Researcher: The target is a Paramecium protein containing an exocyst component Sec3 coiled-coil domain: MNSETLQSLEQQFNIANKNPEEIVNELEKALNDQQKETINQLVALDKEVDDIINQINKLDMKYVEFEGLIEAHTEHIKAISRGTQNMESYLKVLEIRIKNEKQLSEYIK

The starting minibinder is: NKKEKLLEYQNELVEVIKEAKDILEEIIKNPKDPEEVRKLRKAAKLLDRGLRLLFVISFVILDDDVDDEEVEIVIEEIEEIEEEIEEAVKEL

This is the structural model for those sequences.
């Protein structure tokens, strides 16, 4: 939490642990029509920001999954190389190939 | 009078958040790398904080017991969060 002032204000109005729908229910009875339109915009906007946060969380999960798949595949290749041929020779070939693919990917981006 | 000014600040913060949200929505479609995702998260957290403040502002406007000093504190918070949002978006 970046601001103690915001938390203090939320506690003052007893909304610190309430979701937007609960907050709107408390406000609706006291609001005029113009204020009701504003609060409806806030609820809609909060939903959109929550969707962005959820998409960010999914992106984080995808990157973690991708890194895990690459690591598992790399370990599998290393294990195969140890079981069939001289490991140092195999690792050197794979290392060179990975380096070349990384350089090509940087040029294309 | 002060509460009418607070309404103007509330509307301004709504527009700042809307503009930042649109930028985040475009970038999130094809983030460049994990660092850009971290910047997106930082900006999104600031938008969430701004929205929490917007709900507080609605109560401040309705509360007859809130004095001008308390309104000024809220206005300062609005100005601070707007600067933080703008800075976070510029880093993207």
């Amino acid at each position: 939490m970046n601001s103690e002032t915001l938390q203090s204000l939320e506690q003052q109005f007893n909304i610190a642990n309430k979701n937007p729908e609960e907050i709107v229910n408390e406000l609706e009875k006291a609001l005029n029509d113009q204020q009701k339109e504003t609060i409806n915009q806030l609820v809609a906007l909060d939903k959109e920001v929550d969707d962005i946060i959820n998409q960010i969380n999914k992106l984080d999960m995808k990157y973690v999954e991708f890194e895990g798949l690459i690591e598992a595949h790399t370990e599998h290749i290393k294990a195969i190389s140890r079981g069939t041929q001289n490991m140092e020779s195999y690792l050197k070939v794979l290392e060179i190939r990975i380096k070349n693919e990384k350089q090509l990917s940087e040029y294309i981006k | 009078n002060k509460k009418e000014k607070l309404l103007e600040y509330q509307n301004e913060l709504v527009e700042v958040i809307k503009e930042a949200k649109d930028i985040l929505e475009e970038i999130i479609k094809n983030p460049k790398d994990p660092e850009e995702v971290r910047k997106l998260r930082k900006a999104a957290k600031l938008l969430d904080r701004g929205l929490r403040l917007l709900f507080v502002i609605s109560f401040v406007i309705l509360d007859d017991d809130v004095d001008d000093e308390e309104v000024e504190i809220v206005i300062e918070e609005i100005e601070e969060i707007e600067e933080e949002i703008e800075e976070a978006v510029k880093e993207l």

How does it sit?

Modeller: All structures and outcomes here come from computation, not measurement. The binder's first helix lies along target L45 to L59. Its second covers that stretch too and reaches hydrophobic target residues L6, F13, I23 and L27. Its third meets target T5 and L9. This design is the reference until a variant with better predicted binding replaces it.

Researcher: What about F to Q at position 59? The phenylalanine touches target F13, I15, I23 and L27.

Modeller: Computed binding holds level, and the reference stays. Glutamine keeps all those contacts except I23, suggesting the ring is dispensable.

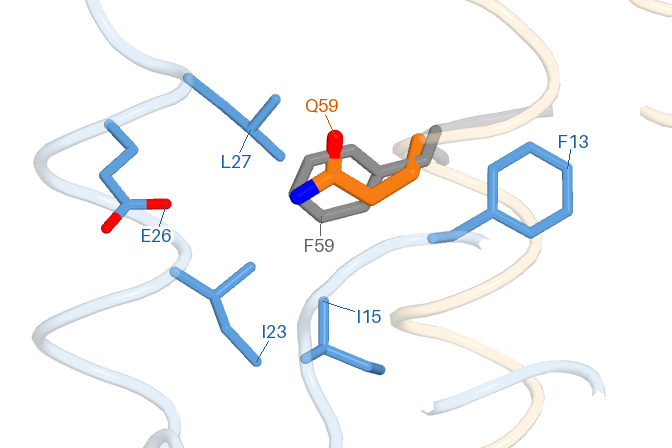
F to Q at position 59, with the old side chain gray, the new orange, and target F13, I15, I23 and L27 blue. These views use one predicted model apiece and draw its polar contacts as dashes; a bond that most other predictions lack is treated as absent in the text.

Researcher: And L to F at position 24 with E to H at position 77? The originals touch target I52 and T5, respectively.

Modeller: That trial comes out behind in the prediction. Both replacements keep those partners, so the contacts don't explain the loss.

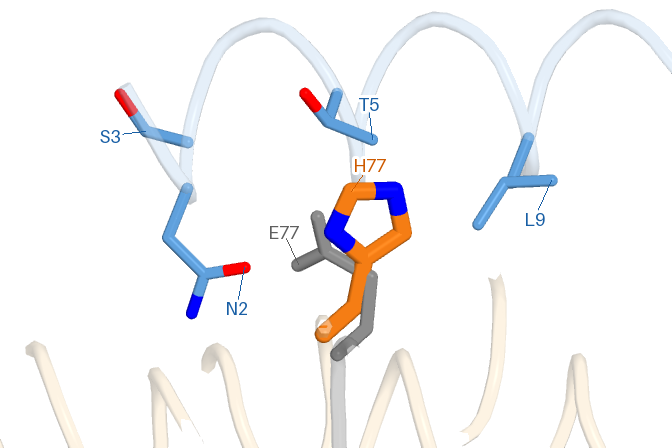
E to H at position 77, near target T5 and L9.

Researcher: What of S to D at position 58, against target L27, and D to E at position 63, against target F13?

Modeller: A predicted loss. Both contacts persist, and binder D58 also reaches target I39. Putting a charge among hydrophobic side chains may be costly, though neither edit is isolated.

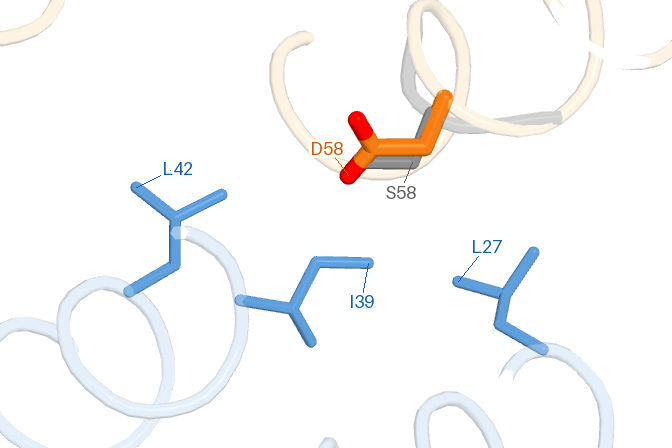
S to D at position 58, with target L27, I39 and L42.

Researcher: Take D to A at position 48 and R to M at position 49. The aspartate faces target D46 and D50; the arginine touches target S3 and L6.

Modeller: The prediction is about even, so neither is kept. Alanine removes the like-charge pairing and methionine adds target M1, with no evident net benefit.

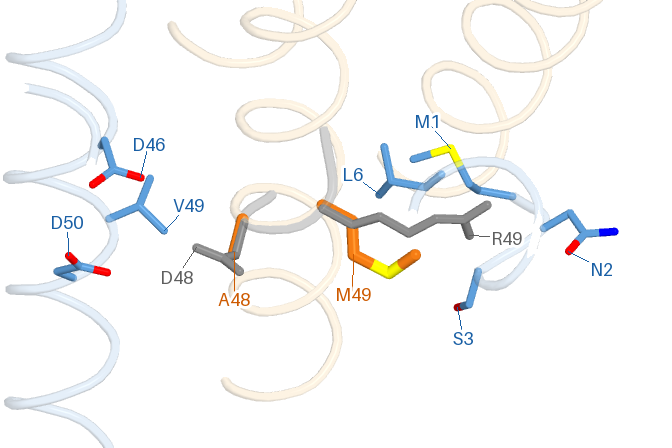
D to A at position 48 and R to M at position 49, with target M1, L6, D46 and D50.

Researcher: How about R to M at position 41, L to Y at position 54 and F to Y at position 59? The arginine touches target I56, hydrogen-bonds to N57 and salt-bridges D60. The leucine meets target L42, and the phenylalanine the target's F13 patch.

Modeller: Computed binding goes down. Binder Y54 adds target I39 and binder Y59 hydrogen-bonds to target E26, but methionine only rests against target I53 and I56. Losing arginine's polar bonds is one plausible cause.

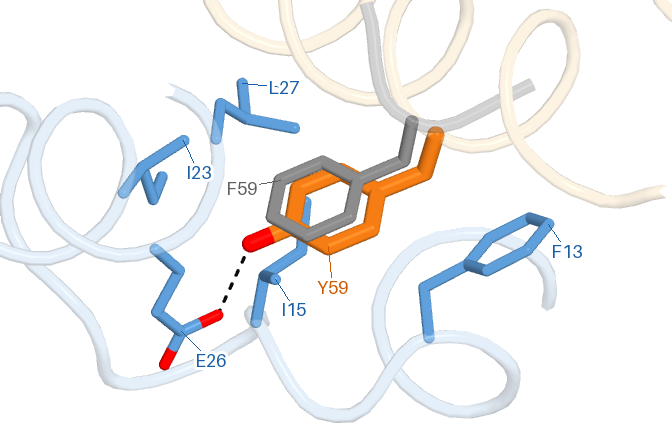
F to Y at position 59, with target F13, I15, E26 and L27.

Researcher: And L to N at position 46, which lacks a steady target contact, with L to V at position 54, on target L42?

Modeller: The pair is predicted to bind worse. Valine still touches target L42, and asparagine finds no partner. Both suit helices less than leucine does, which might matter, but the contacts give no clear answer.

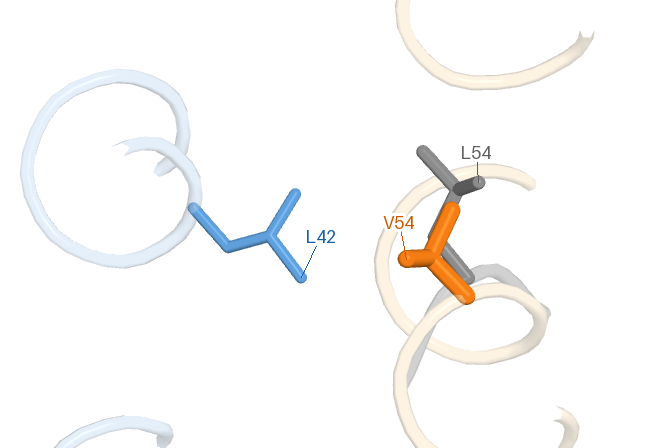
L to V at position 54, beside target L42.

Researcher: What about R to A at position 41 and D to L at position 48? The arginine bonds to target N57 and D60; the aspartate faces target D46 and D50.

Modeller: It falls behind in the prediction, with no reliable placement on the target. Both trials removing binder R41 lose, hinting that its bonds matter, though each includes other edits.

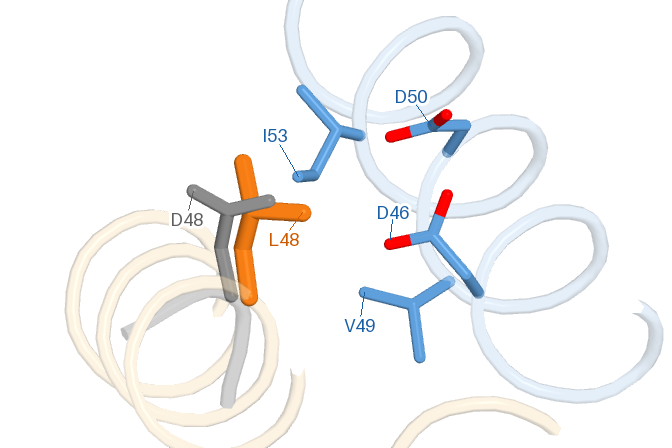
D to L at position 48, with target D46, V49, D50 and I53.

Researcher: Consider I to A at position 57 and E to K at position 70. The isoleucine has no consistent target contact, and the glutamate grazes target Q12.

Modeller: Predicted binding drops. Lysine hydrogen-bonds to target Q12, but contacts with target V43 and L31 are lost elsewhere. The isoleucine may support the binder's own fold.

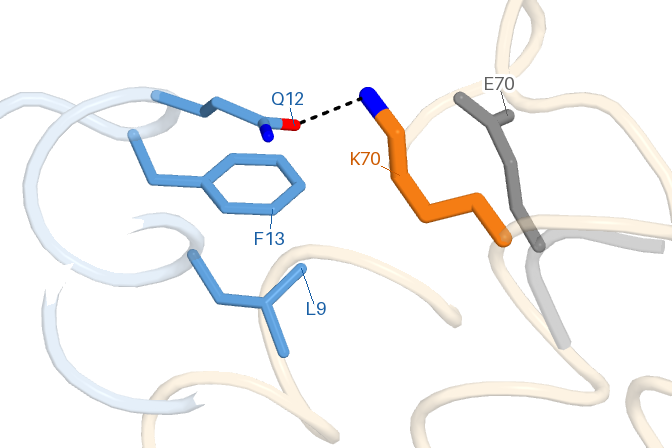
E to K at position 70, with target L9, Q12 and F13.

Researcher: What of N to Q at position 11, P to R at position 34 and F to I at position 59? The asparagine has no steady partner, the proline brushes target Y63, and the phenylalanine covers the target's F13 patch.

Modeller: A predicted gain, and this becomes the reference. Binder R34 rests on target Y63 and salt-bridges target D60 and E67. Isoleucine keeps target F13, I15 and L27, while glutamine stays unengaged. Matching that acidic patch with a positive charge plausibly helps, but no edit can be credited alone.

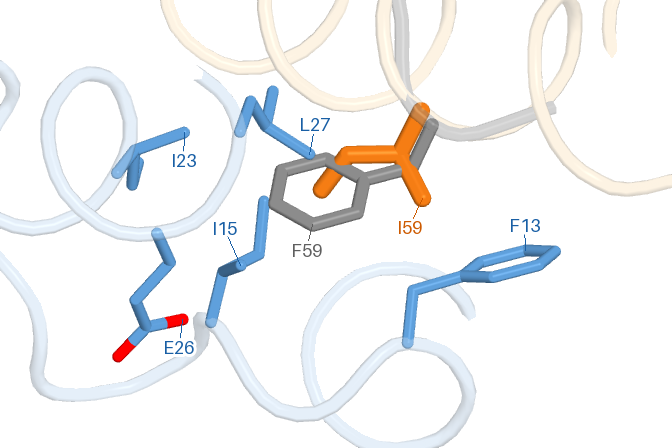
F to I at position 59, with target F13, I15, I23 and L27.

Researcher: And L to W at position 51 with R to M at position 52? The leucine sits against target L45, D46 and V49; the arginine touches target L6 and salt-bridges E10.

Modeller: Computed binding falls sharply, and no dependable pose emerges. Tryptophan may be too bulky here, the salt bridge may be important, or both.

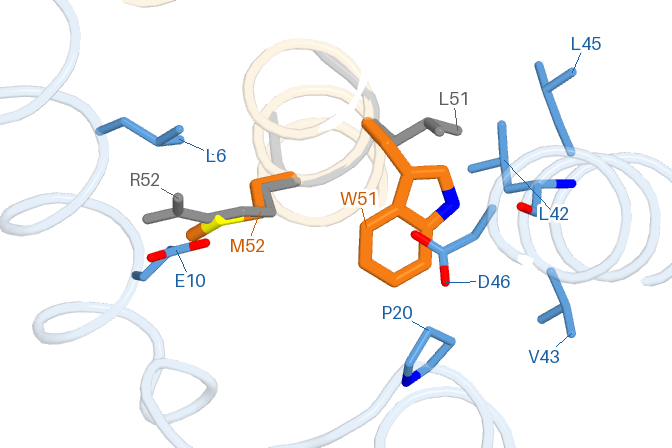
L to W at position 51 and R to M at position 52, laid onto the earlier design's pose, with target E10, L45 and D46.

Researcher: Take V to M at position 37, S to N at position 58 and E to D at position 77. The valine touches target L59 and Y63, the serine skims target I39 and L42, and the glutamate meets target T5.

Modeller: This comes out behind in the prediction. Methionine adds target I56 and asparagine leans on target I39, but aspartate hardly reaches target T5, and the hydrogen bond to target Q12 disappears. The cause is unclear.

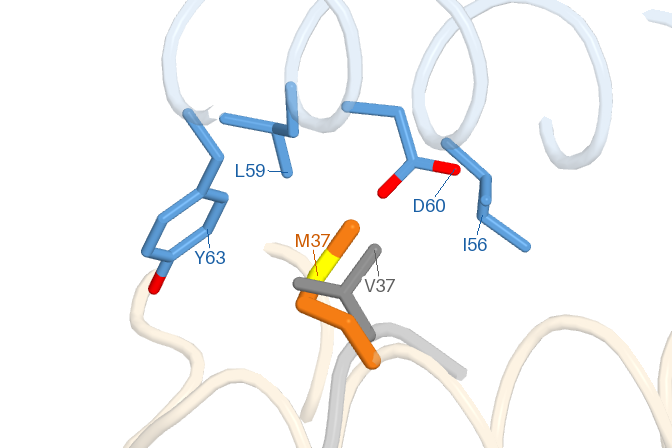
V to M at position 37, with target I56, L59 and Y63.

Researcher: How about E to S at position 70, which now hydrogen-bonds to target Q12?

Modeller: There is little predicted change, so glutamate stays. Serine makes the same bond, suggesting that charge is unnecessary here.

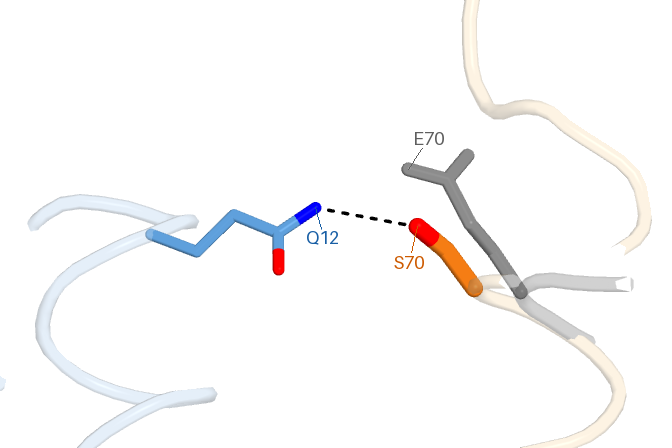
E to S at position 70, beside target Q12.

Researcher: What about I to M at position 17 and L to F at position 51? Both originals touch target L45, and the leucine also meets target D46 and V49.

Modeller: A large predicted loss, with no trustworthy pose. Both trials with an aromatic at binder position 51 fare badly, so space there is probably tight, although neither isolates that edit.

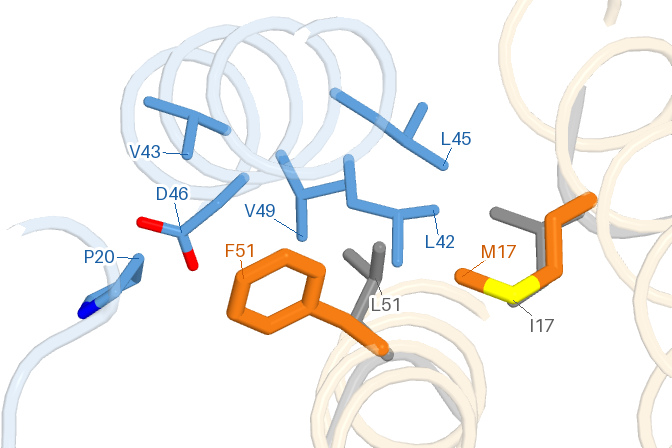
I to M at position 17 and L to F at position 51, with target L42, L45, D46 and V49.

Researcher: And L to Q at position 7, without a steady target contact, plus L to V at position 62, on target L31?

Modeller: The pair comes out ahead in the prediction and becomes the reference. Glutamine brushes target Q35, and valine shifts to target A30. Binder R52 gains hydrogen bonds to the backbone of target I15 and K18, but those also appear in losing trials, so the gain has no clear explanation.

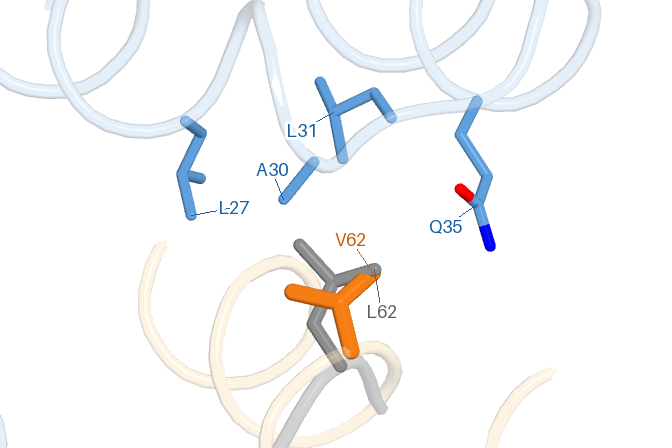
L to V at position 62, with target L27, A30 and L31.

Researcher: What of E to Q at position 25? The glutamate touches target I52 and lies near the like-charged target E48.

Modeller: The prediction is roughly a tie, and the reference stands. Glutamine keeps target I52 and removes the repulsion, which apparently costs little.

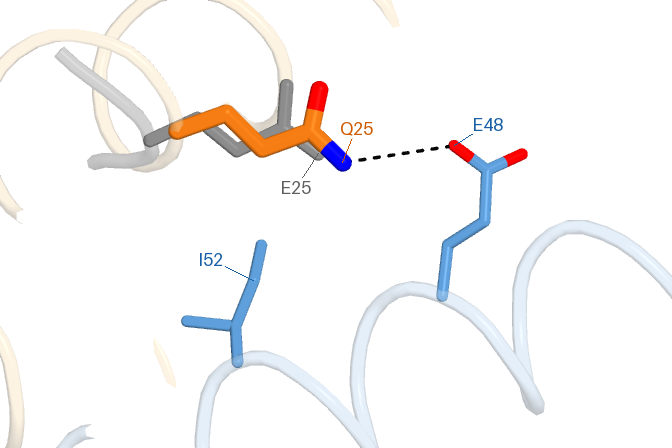
E to Q at position 25, with target E48 and I52.

Researcher: Consider R to M at position 49, now against target M1, S3 and L6, with L to G at position 54, against target L42.

Modeller: Computed binding goes up, and both enter the reference. Methionine touches target M1, N2 and L6, while glycine scarcely meets target L42. Binder Q7 and Q11 now hydrogen-bond to target Q35 and T38, respectively. Removing the side chain, unlike substituting valine or tyrosine, may let the first helix settle closer, though methionine could contribute too.

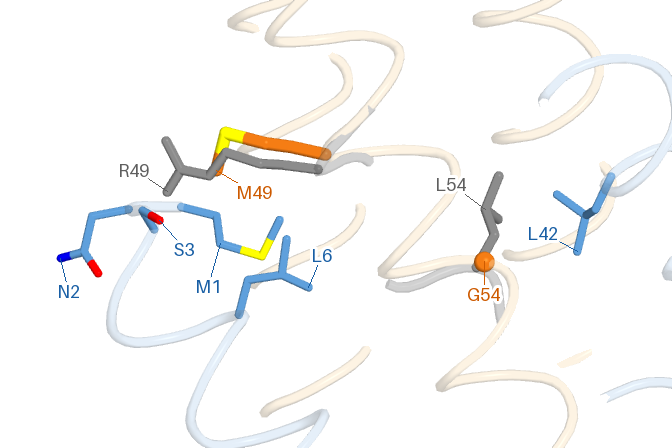
R to M at position 49 and L to G at position 54, with target M1, N2, L6 and L42.

Researcher: How about E to I at position 70, and E to D at positions 77 and 80? The first hydrogen-bonds to target Q12, the second touches target M1 and T5, and the third bonds to target M1's backbone.

Modeller: Predicted binding barely moves, so none is kept. Isoleucine meets target F13 and both aspartates touch target M1. Both hydrogen bonds vanish, so they may be minor or offset by the new packing.

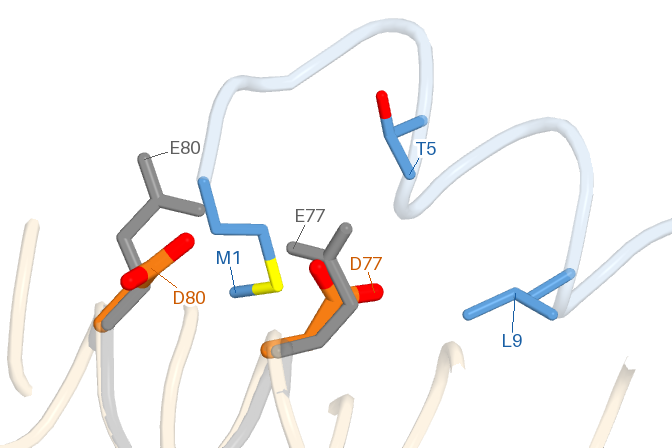
E to D at positions 77 and 80, with target M1, T5 and L9.

Researcher: And I to A at position 59? The isoleucine touches target F13, I15 and L27.

Modeller: It is predicted to bind better and becomes the reference. Alanine only grazes those residues, while binder V62 gains target L31 and binder D63 gains target F13. A very small side chain may let its neighbours approach.

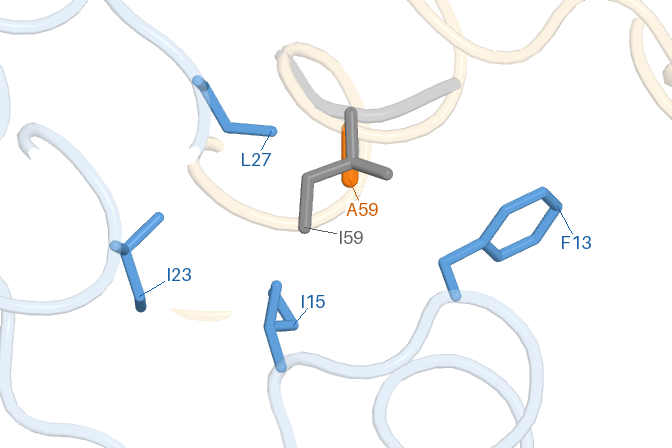
I to A at position 59, with target F13, I15, I23 and L27.

Researcher: Which design is best overall?

Modeller: That reference, which is predicted to bind far better than the start: NKKEKLQEYQQELVEVIKEAKDILEEIIKNPKDREEVRKLRKAAKLLDMGLRLGFVISAVIVDDDVDDEEVEIVIEEIEEIEEEIEEAVKEL

It carries Q7, Q11, R34, M49, G54, A59 and V62, and its interface is modelled with confidence.

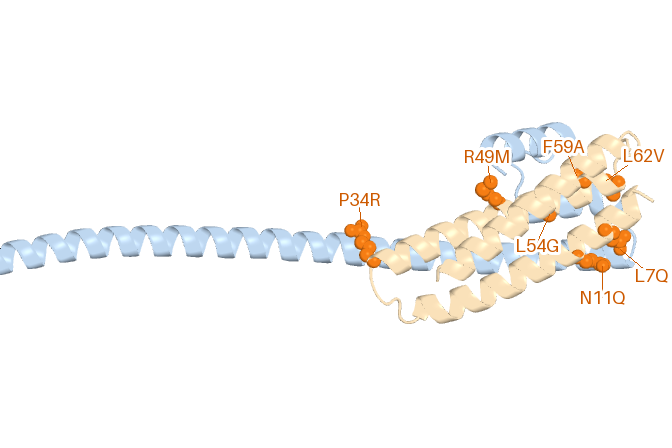
The final complex, with the target pale blue, the binder pale orange, and side chains that differ from the start as orange spheres.

Researcher: What does this target want from a binder?

Modeller: The predictions favor hydrophobic side chains at binder positions 24, 28, 37, 40, 47, 51 and 55, along the target helix from L42 to Y63. They pair binder K21, R34, R41 and R52 with target E48, E67, D60 and E10, respectively. They favor alanine at binder position 59 and, less certainly because the edits come in groups, glycine at 54, valine at 62, methionine at 49 and hydrogen-bonding glutamines at 7 and 11.

Relieving like charges at binder positions 25 and 48 brings no evident predicted benefit, and position 70 seems tolerant. With the same caution about grouped edits, the predictions argue against removing binder R41 or R52, putting aspartate or asparagine at 58 and, above all, placing an aromatic ring at 51.